User: The target is hydrogenase 3 maturation protease from Eubacteriales, possibly a single domain: MLASLSKRLKGRVFLVGIGNILRGDDAAGPLLIERLAGKVKADLLDASEVPESYIGRIAGRRPDTIMLVDAADMGADPGAIAIIEIENLREQSFSSHQMGLNLFMRCLQTVTGADVFLLGIQPRVTGFGAKFSPKVAETIHCLEEFFMEVLAGKEEL

The starting 90-residue minibinder is: DIDEALDLLEEHLEENPKSRVALYLLMFLAVHADLDERQARRLMGLLDEAFAVMGDEAIDEAREFAANGDDDEDEQEFAEEMERRYRRRR

Where do they meet?

Advisor: The target offers a hydrophobic patch, including I55, L103, F104, C107 and V111, bordered by polar E52, S53, R57 and R106. The binder covers it mainly with its first two helices. All structures and effects here are predictions, with no binding measurements behind them.

User: Taking the best design so far as the template each time, would swapping it for the F28V variant improve our hit?

Advisor: No, it is a large predicted setback. Binder F28, in helix 2, lies against target I55, G56, A59 and V111. With valine, no reliable pose emerges, probably because it is too short to cover that surface.

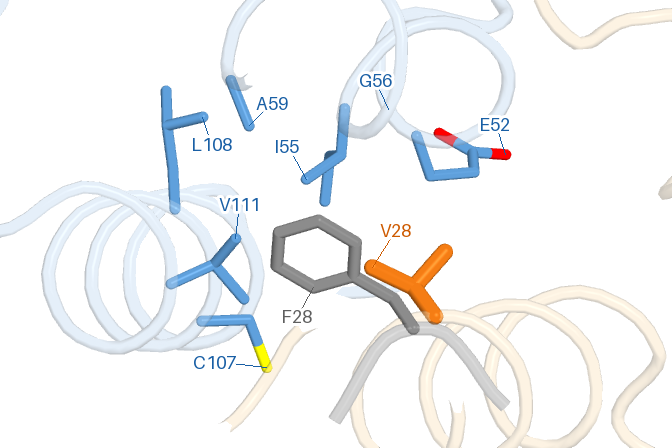
F28V near target I55, G56, A59 and V111, with the old side chain gray, the new one orange and target residues blue. Only one of the repeated predictions is pictured each time, with dashes for its possible hydrogen bonds; some don't hold up in repeat predictions, and the text doesn't count them.

User: Is Y24F expected to be affinity-enhancing or affinity-reducing?

Advisor: It is expected to be enhancing, and becomes the template. Either ring sits against target E52 and S53 from helix 2, so the contacts don't explain why removing the hydroxyl helps.

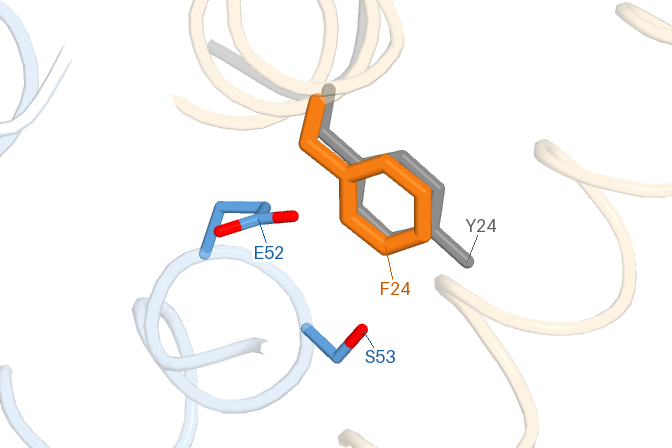
Y24F beside target E52 and S53.

User: Does L8T push affinity up or down?

Advisor: Neither direction, the prediction suggests, so the template stays. In helix 1, threonine keeps leucine's contact with target L103 and hydrogen-bonds to target R106 instead of packing against it. Binder E4 loses its salt bridge to that arginine, while binder N68 and D70 engage target R57. These changes may cancel.

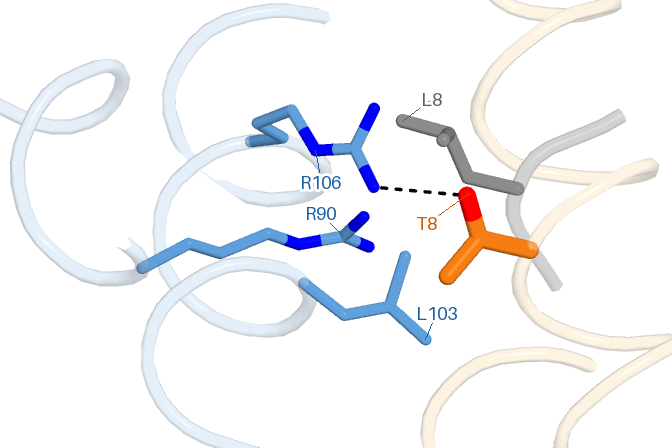
L8T with target L103 and R106.

User: Would the I2L variant be an improvement?

Advisor: Yes, a predicted improvement, and it is carried forward. Both isomers rest on target T110 from helix 1. The backbone of binder N68 gains a hydrogen bond to target R57, but that distant change offers no clear explanation.

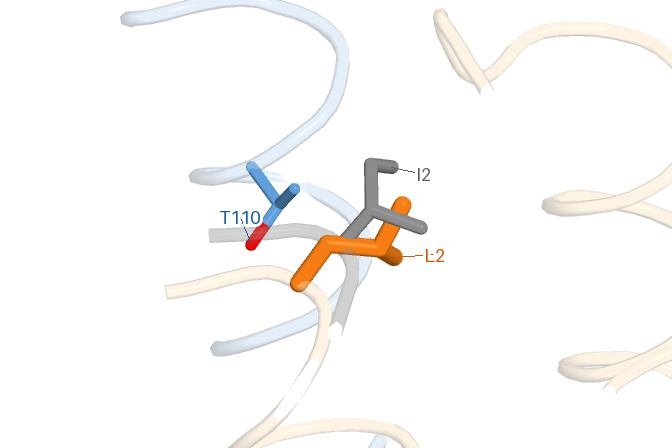
I2L next to target T110.

User: What effect is expected from D1N+L2Y+F24L+E75Y?

Advisor: Reduced affinity is expected, so we keep the template. Binder position 2 still meets target T110, and positions 1 and 75 remain peripheral. Leucine at 24 retains target E52 but loses S53, and binder N68 loses its hold on target S53 and R57. A ring may cover this edge better, though no mutation is isolated.

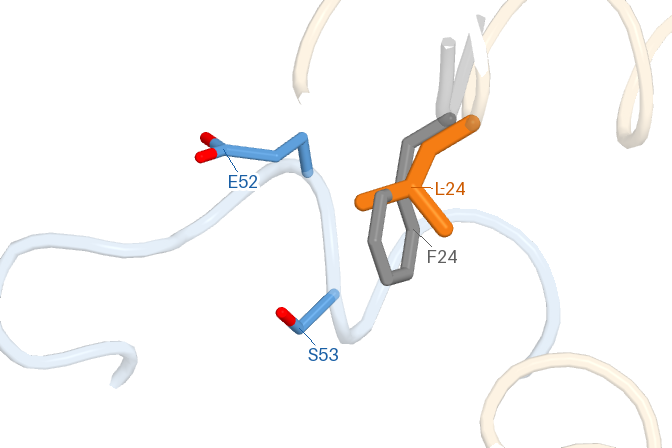
F24L beside target E52 and S53.

User: Which way does E4Q+L8V+A33G+D70Y move affinity?

Advisor: Far down in the prediction, with no dependable pose, and it is dropped. It removes the binder's E4 and D70 charges, which pair with target R106 and R57, and shortens binder L8, which meets target L103. Binder A33, in a loop, only grazes target V111. Lost charge pairing could contribute, but the causes can't be separated.

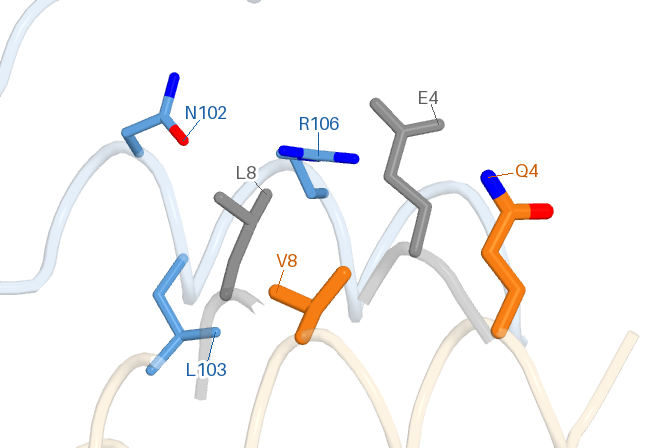
L8V and E4Q near target N102, L103 and R106.

User: Would switching to A5L+H12R improve our hit?

Advisor: Yes, a large predicted improvement, making it the template. In helix 1, binder A5 touches only target R106, whereas leucine also reaches C107 and T110. Arginine at 12 gives up histidine's packing on target L103 and just brushes M99 and G100. Binder L8 and L9 each lose a contact. The leucine's extra coverage is a plausible cause, though neither mutation appears alone.

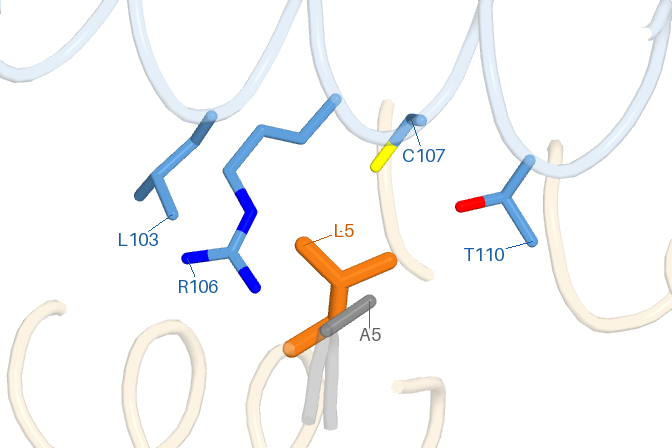
A5L among target L103, R106, C107 and T110.

User: Is F24N+N68W expected to enhance or reduce affinity?

Advisor: It is expected to reduce it sharply, so the template stands. Asparagine at 24 loses target S53. Tryptophan at 68, in helix 4, still lies on target S53 and Y54 but lacks asparagine's hydrogen bonds to S53 and R57. Binder R20 and E64 also stop bonding to that serine, suggesting a disrupted polar network.

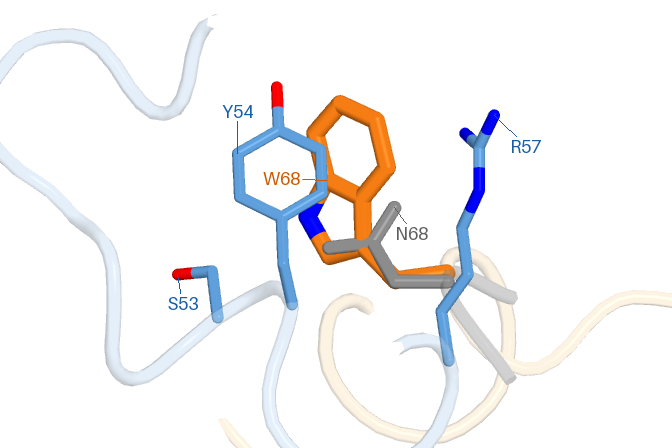
N68W with target S53, Y54 and R57.

User: What's your opinion of R20K+L29T, up or down?

Advisor: Steeply down, as modelled, and it is not kept. In helix 2, binder R20 forms a salt bridge with target E52 and a hydrogen bond with S53, while binder L29 rests on target C107. The variant has no convincing pose. Lysine offers fewer hydrogen-bond donors and threonine less nonpolar surface, and either could matter.

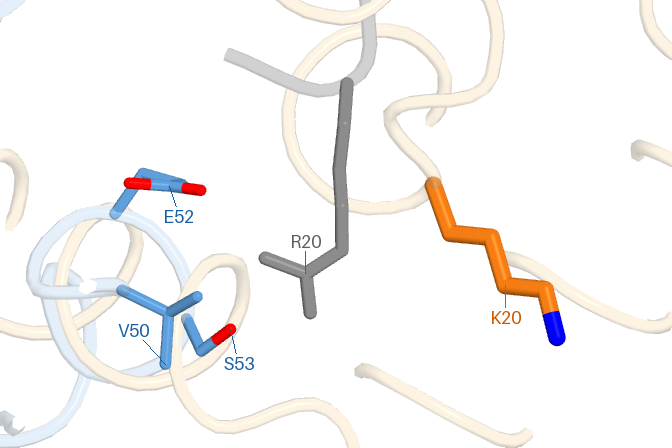
R20K laid onto the earlier design's pose, near target V50, E52 and S53.

User: Would R20Y+V21L+L25I+L29M make a better template?

Advisor: No, it is a major predicted setback. Within helix 2, leucine at 21 extends from target E52 to G100, L103 and F104, but isoleucine at 25 loses F104. Positions 20 and 29 no longer hold the target steadily, and binder E4 loses its salt bridge. The losses seem to outweigh the added packing.

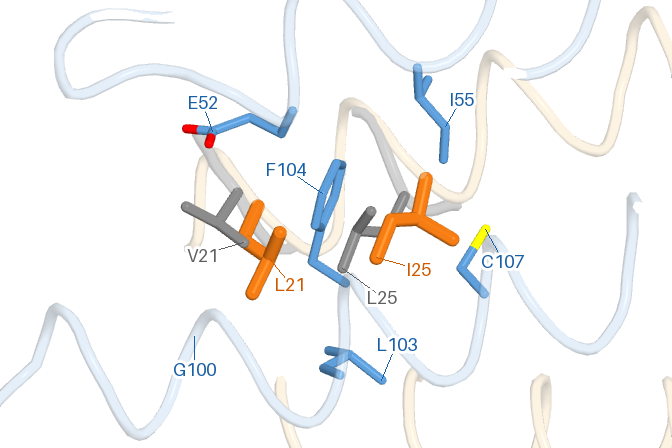
L25I and V21L with target E52, G100, L103, F104 and C107.

User: Should we expect L29A+G69L to enhance or reduce affinity?

Advisor: A strong reduction is expected, leaving the template unchanged. Alanine at 29 falls short of target C107, and binder H32 loses target V111. Leucine at loop position 69 merely skims target G56, as glycine did R57. Thinner hydrophobic coverage may be responsible.

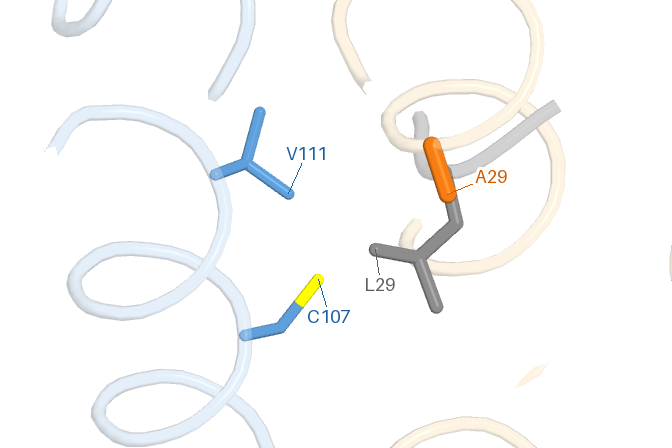
L29A near target C107 and V111.

User: Does L5I+R12H+R20A+M44Q send affinity up or down?

Advisor: Far down, by prediction, so it is set aside. Isoleucine at 5 adds target L103 and histidine at 12 meets target M99, while position 44, in helix 3, has no stable contact either way. Alanine at 20 gives up the bonds to target E52 and S53. The pose shifts, and binder F24, L25 and F28 each lose a partner, perhaps because arginine helped position helix 2.

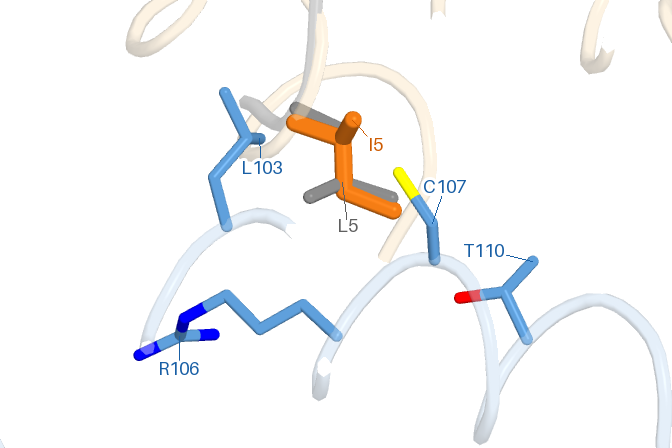
L5I among target L103, R106, C107 and T110.

User: Would L29N improve on the template?

Advisor: No, it is a severe predicted setback, with no trustworthy pose. This single mutation replaces leucine's contact on target C107 with a polar amide. Since variants carrying threonine, methionine or alanine here also fare badly, leucine's shape may matter as well as its hydrophobicity.

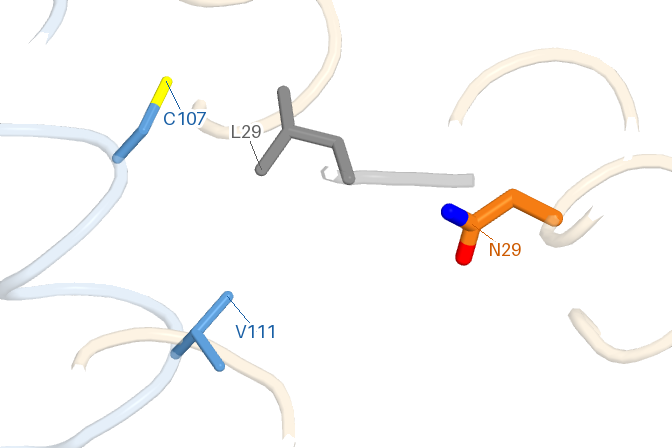
L29N laid onto the earlier design's pose, near target C107 and V111.

User: Is V21Y+F24Y+G69N+D70N expected to be enhancing or reducing?

Advisor: It is expected to be enhancing, and all four mutations enter the template. Where valine touches only target E52, tyrosine at 21 adds L103 and F104 and hydrogen-bonds to the backbone of G100 and F104. Asparagine at 69 lies against target G56 and R57, bonding to the G56 backbone. Position 24 keeps its partners, while position 70 loses its salt bridge to target R57. The new contacts at 21 and 69 probably outweigh that loss.

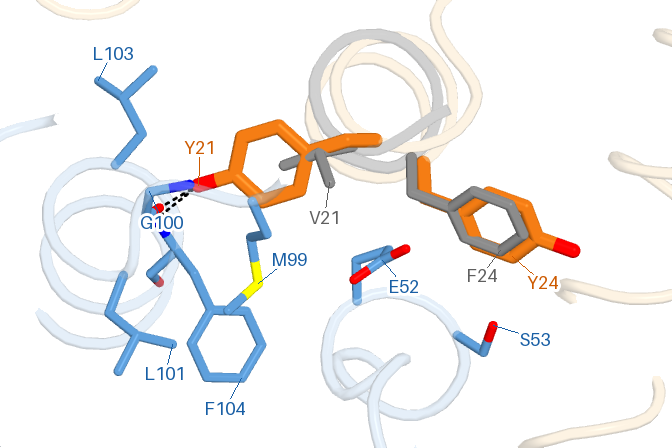
V21Y and F24Y with target E52, S53, G100, L103 and F104.

User: Where does L2I+R12H+Y21I+N69G take affinity?

Advisor: Down, according to the prediction, so the template holds. Binder positions 21 and 69 both lose their hydrogen bonds to the target backbone, plausibly the main cost. Histidine at 12 exchanges the salt bridge that arginine now makes with target E91 for packing on M99 and L103. Position 2 is marginal either way.

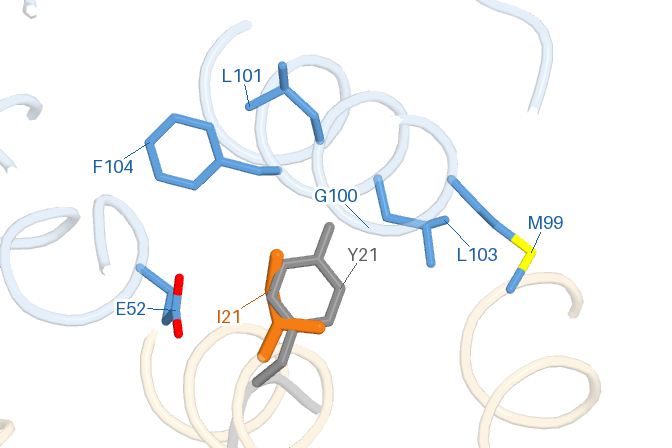
Y21I near target E52, G100, L103 and F104.

User: Would Y21I alone improve our hit?

Advisor: No, it is a predicted setback. Isoleucine keeps only target E52, losing the packing on L103 and F104 and both backbone hydrogen bonds. This isolates tyrosine's advantage over isoleucine, which likely comes from a long ring tipped with a hydroxyl.

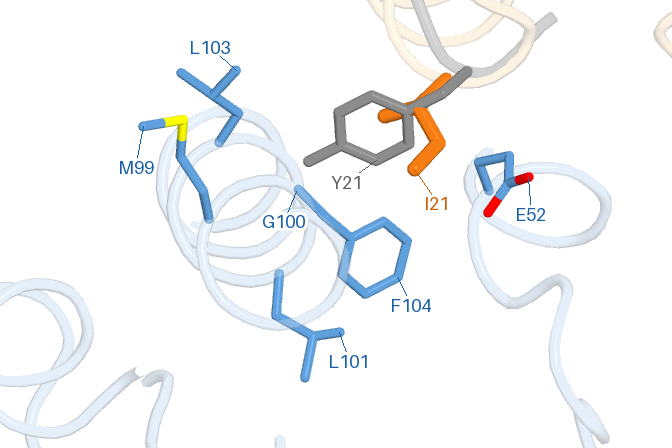
Y21I with target E52, G100, L103 and F104.

User: Which design comes out best, and what does this target want?

Advisor: The best carries I2L+A5L+H12R+V21Y+G69N+D70N, with Y24 restored. It is predicted to bind far better than the start, with a confidently modelled interface: DLDELLDLLEERLEENPKSRYALYLLMFLAVHADLDERQARRLMGLLDEAFAVMGDEAIDEAREFAANNNDDEDEQEFAEEMERRYRRRR

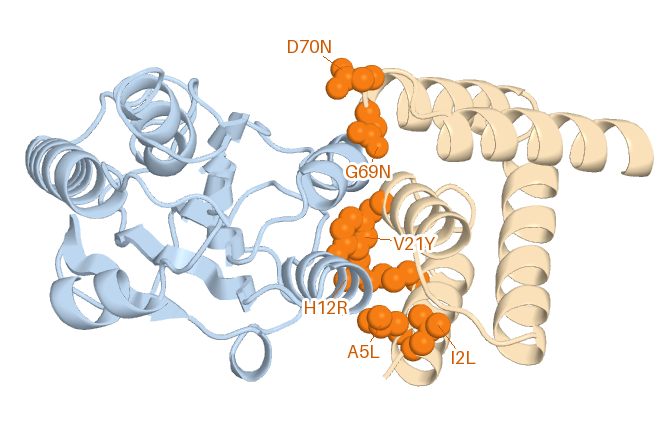
The final complex, with the target pale blue, the binder pale orange and side chains that differ from the start as orange spheres.

The predictions favor a hydrophobic center: binder F28 across target I55, G56, A59 and V111, and leucines at 5, 25 and 29 around target C107. Binder Y21 adds both packing and backbone hydrogen bonds near target F104. Single mutations support F28, L29 and Y21, while L5 and L25 are supported only by combinations.

At the rim, the predictions favor binder R20 against target E52 and S53, an aromatic ring at 24, and asparagines at 68 and 69 bonding to the target backbone. Binder E4 and R12 pair with target R106 and E91, though their separate value is untested, and position 8 tolerates threonine. Avoid shrinking F28 or Y21, making position 29 polar, or stripping hydrogen-bond partners from around target S53.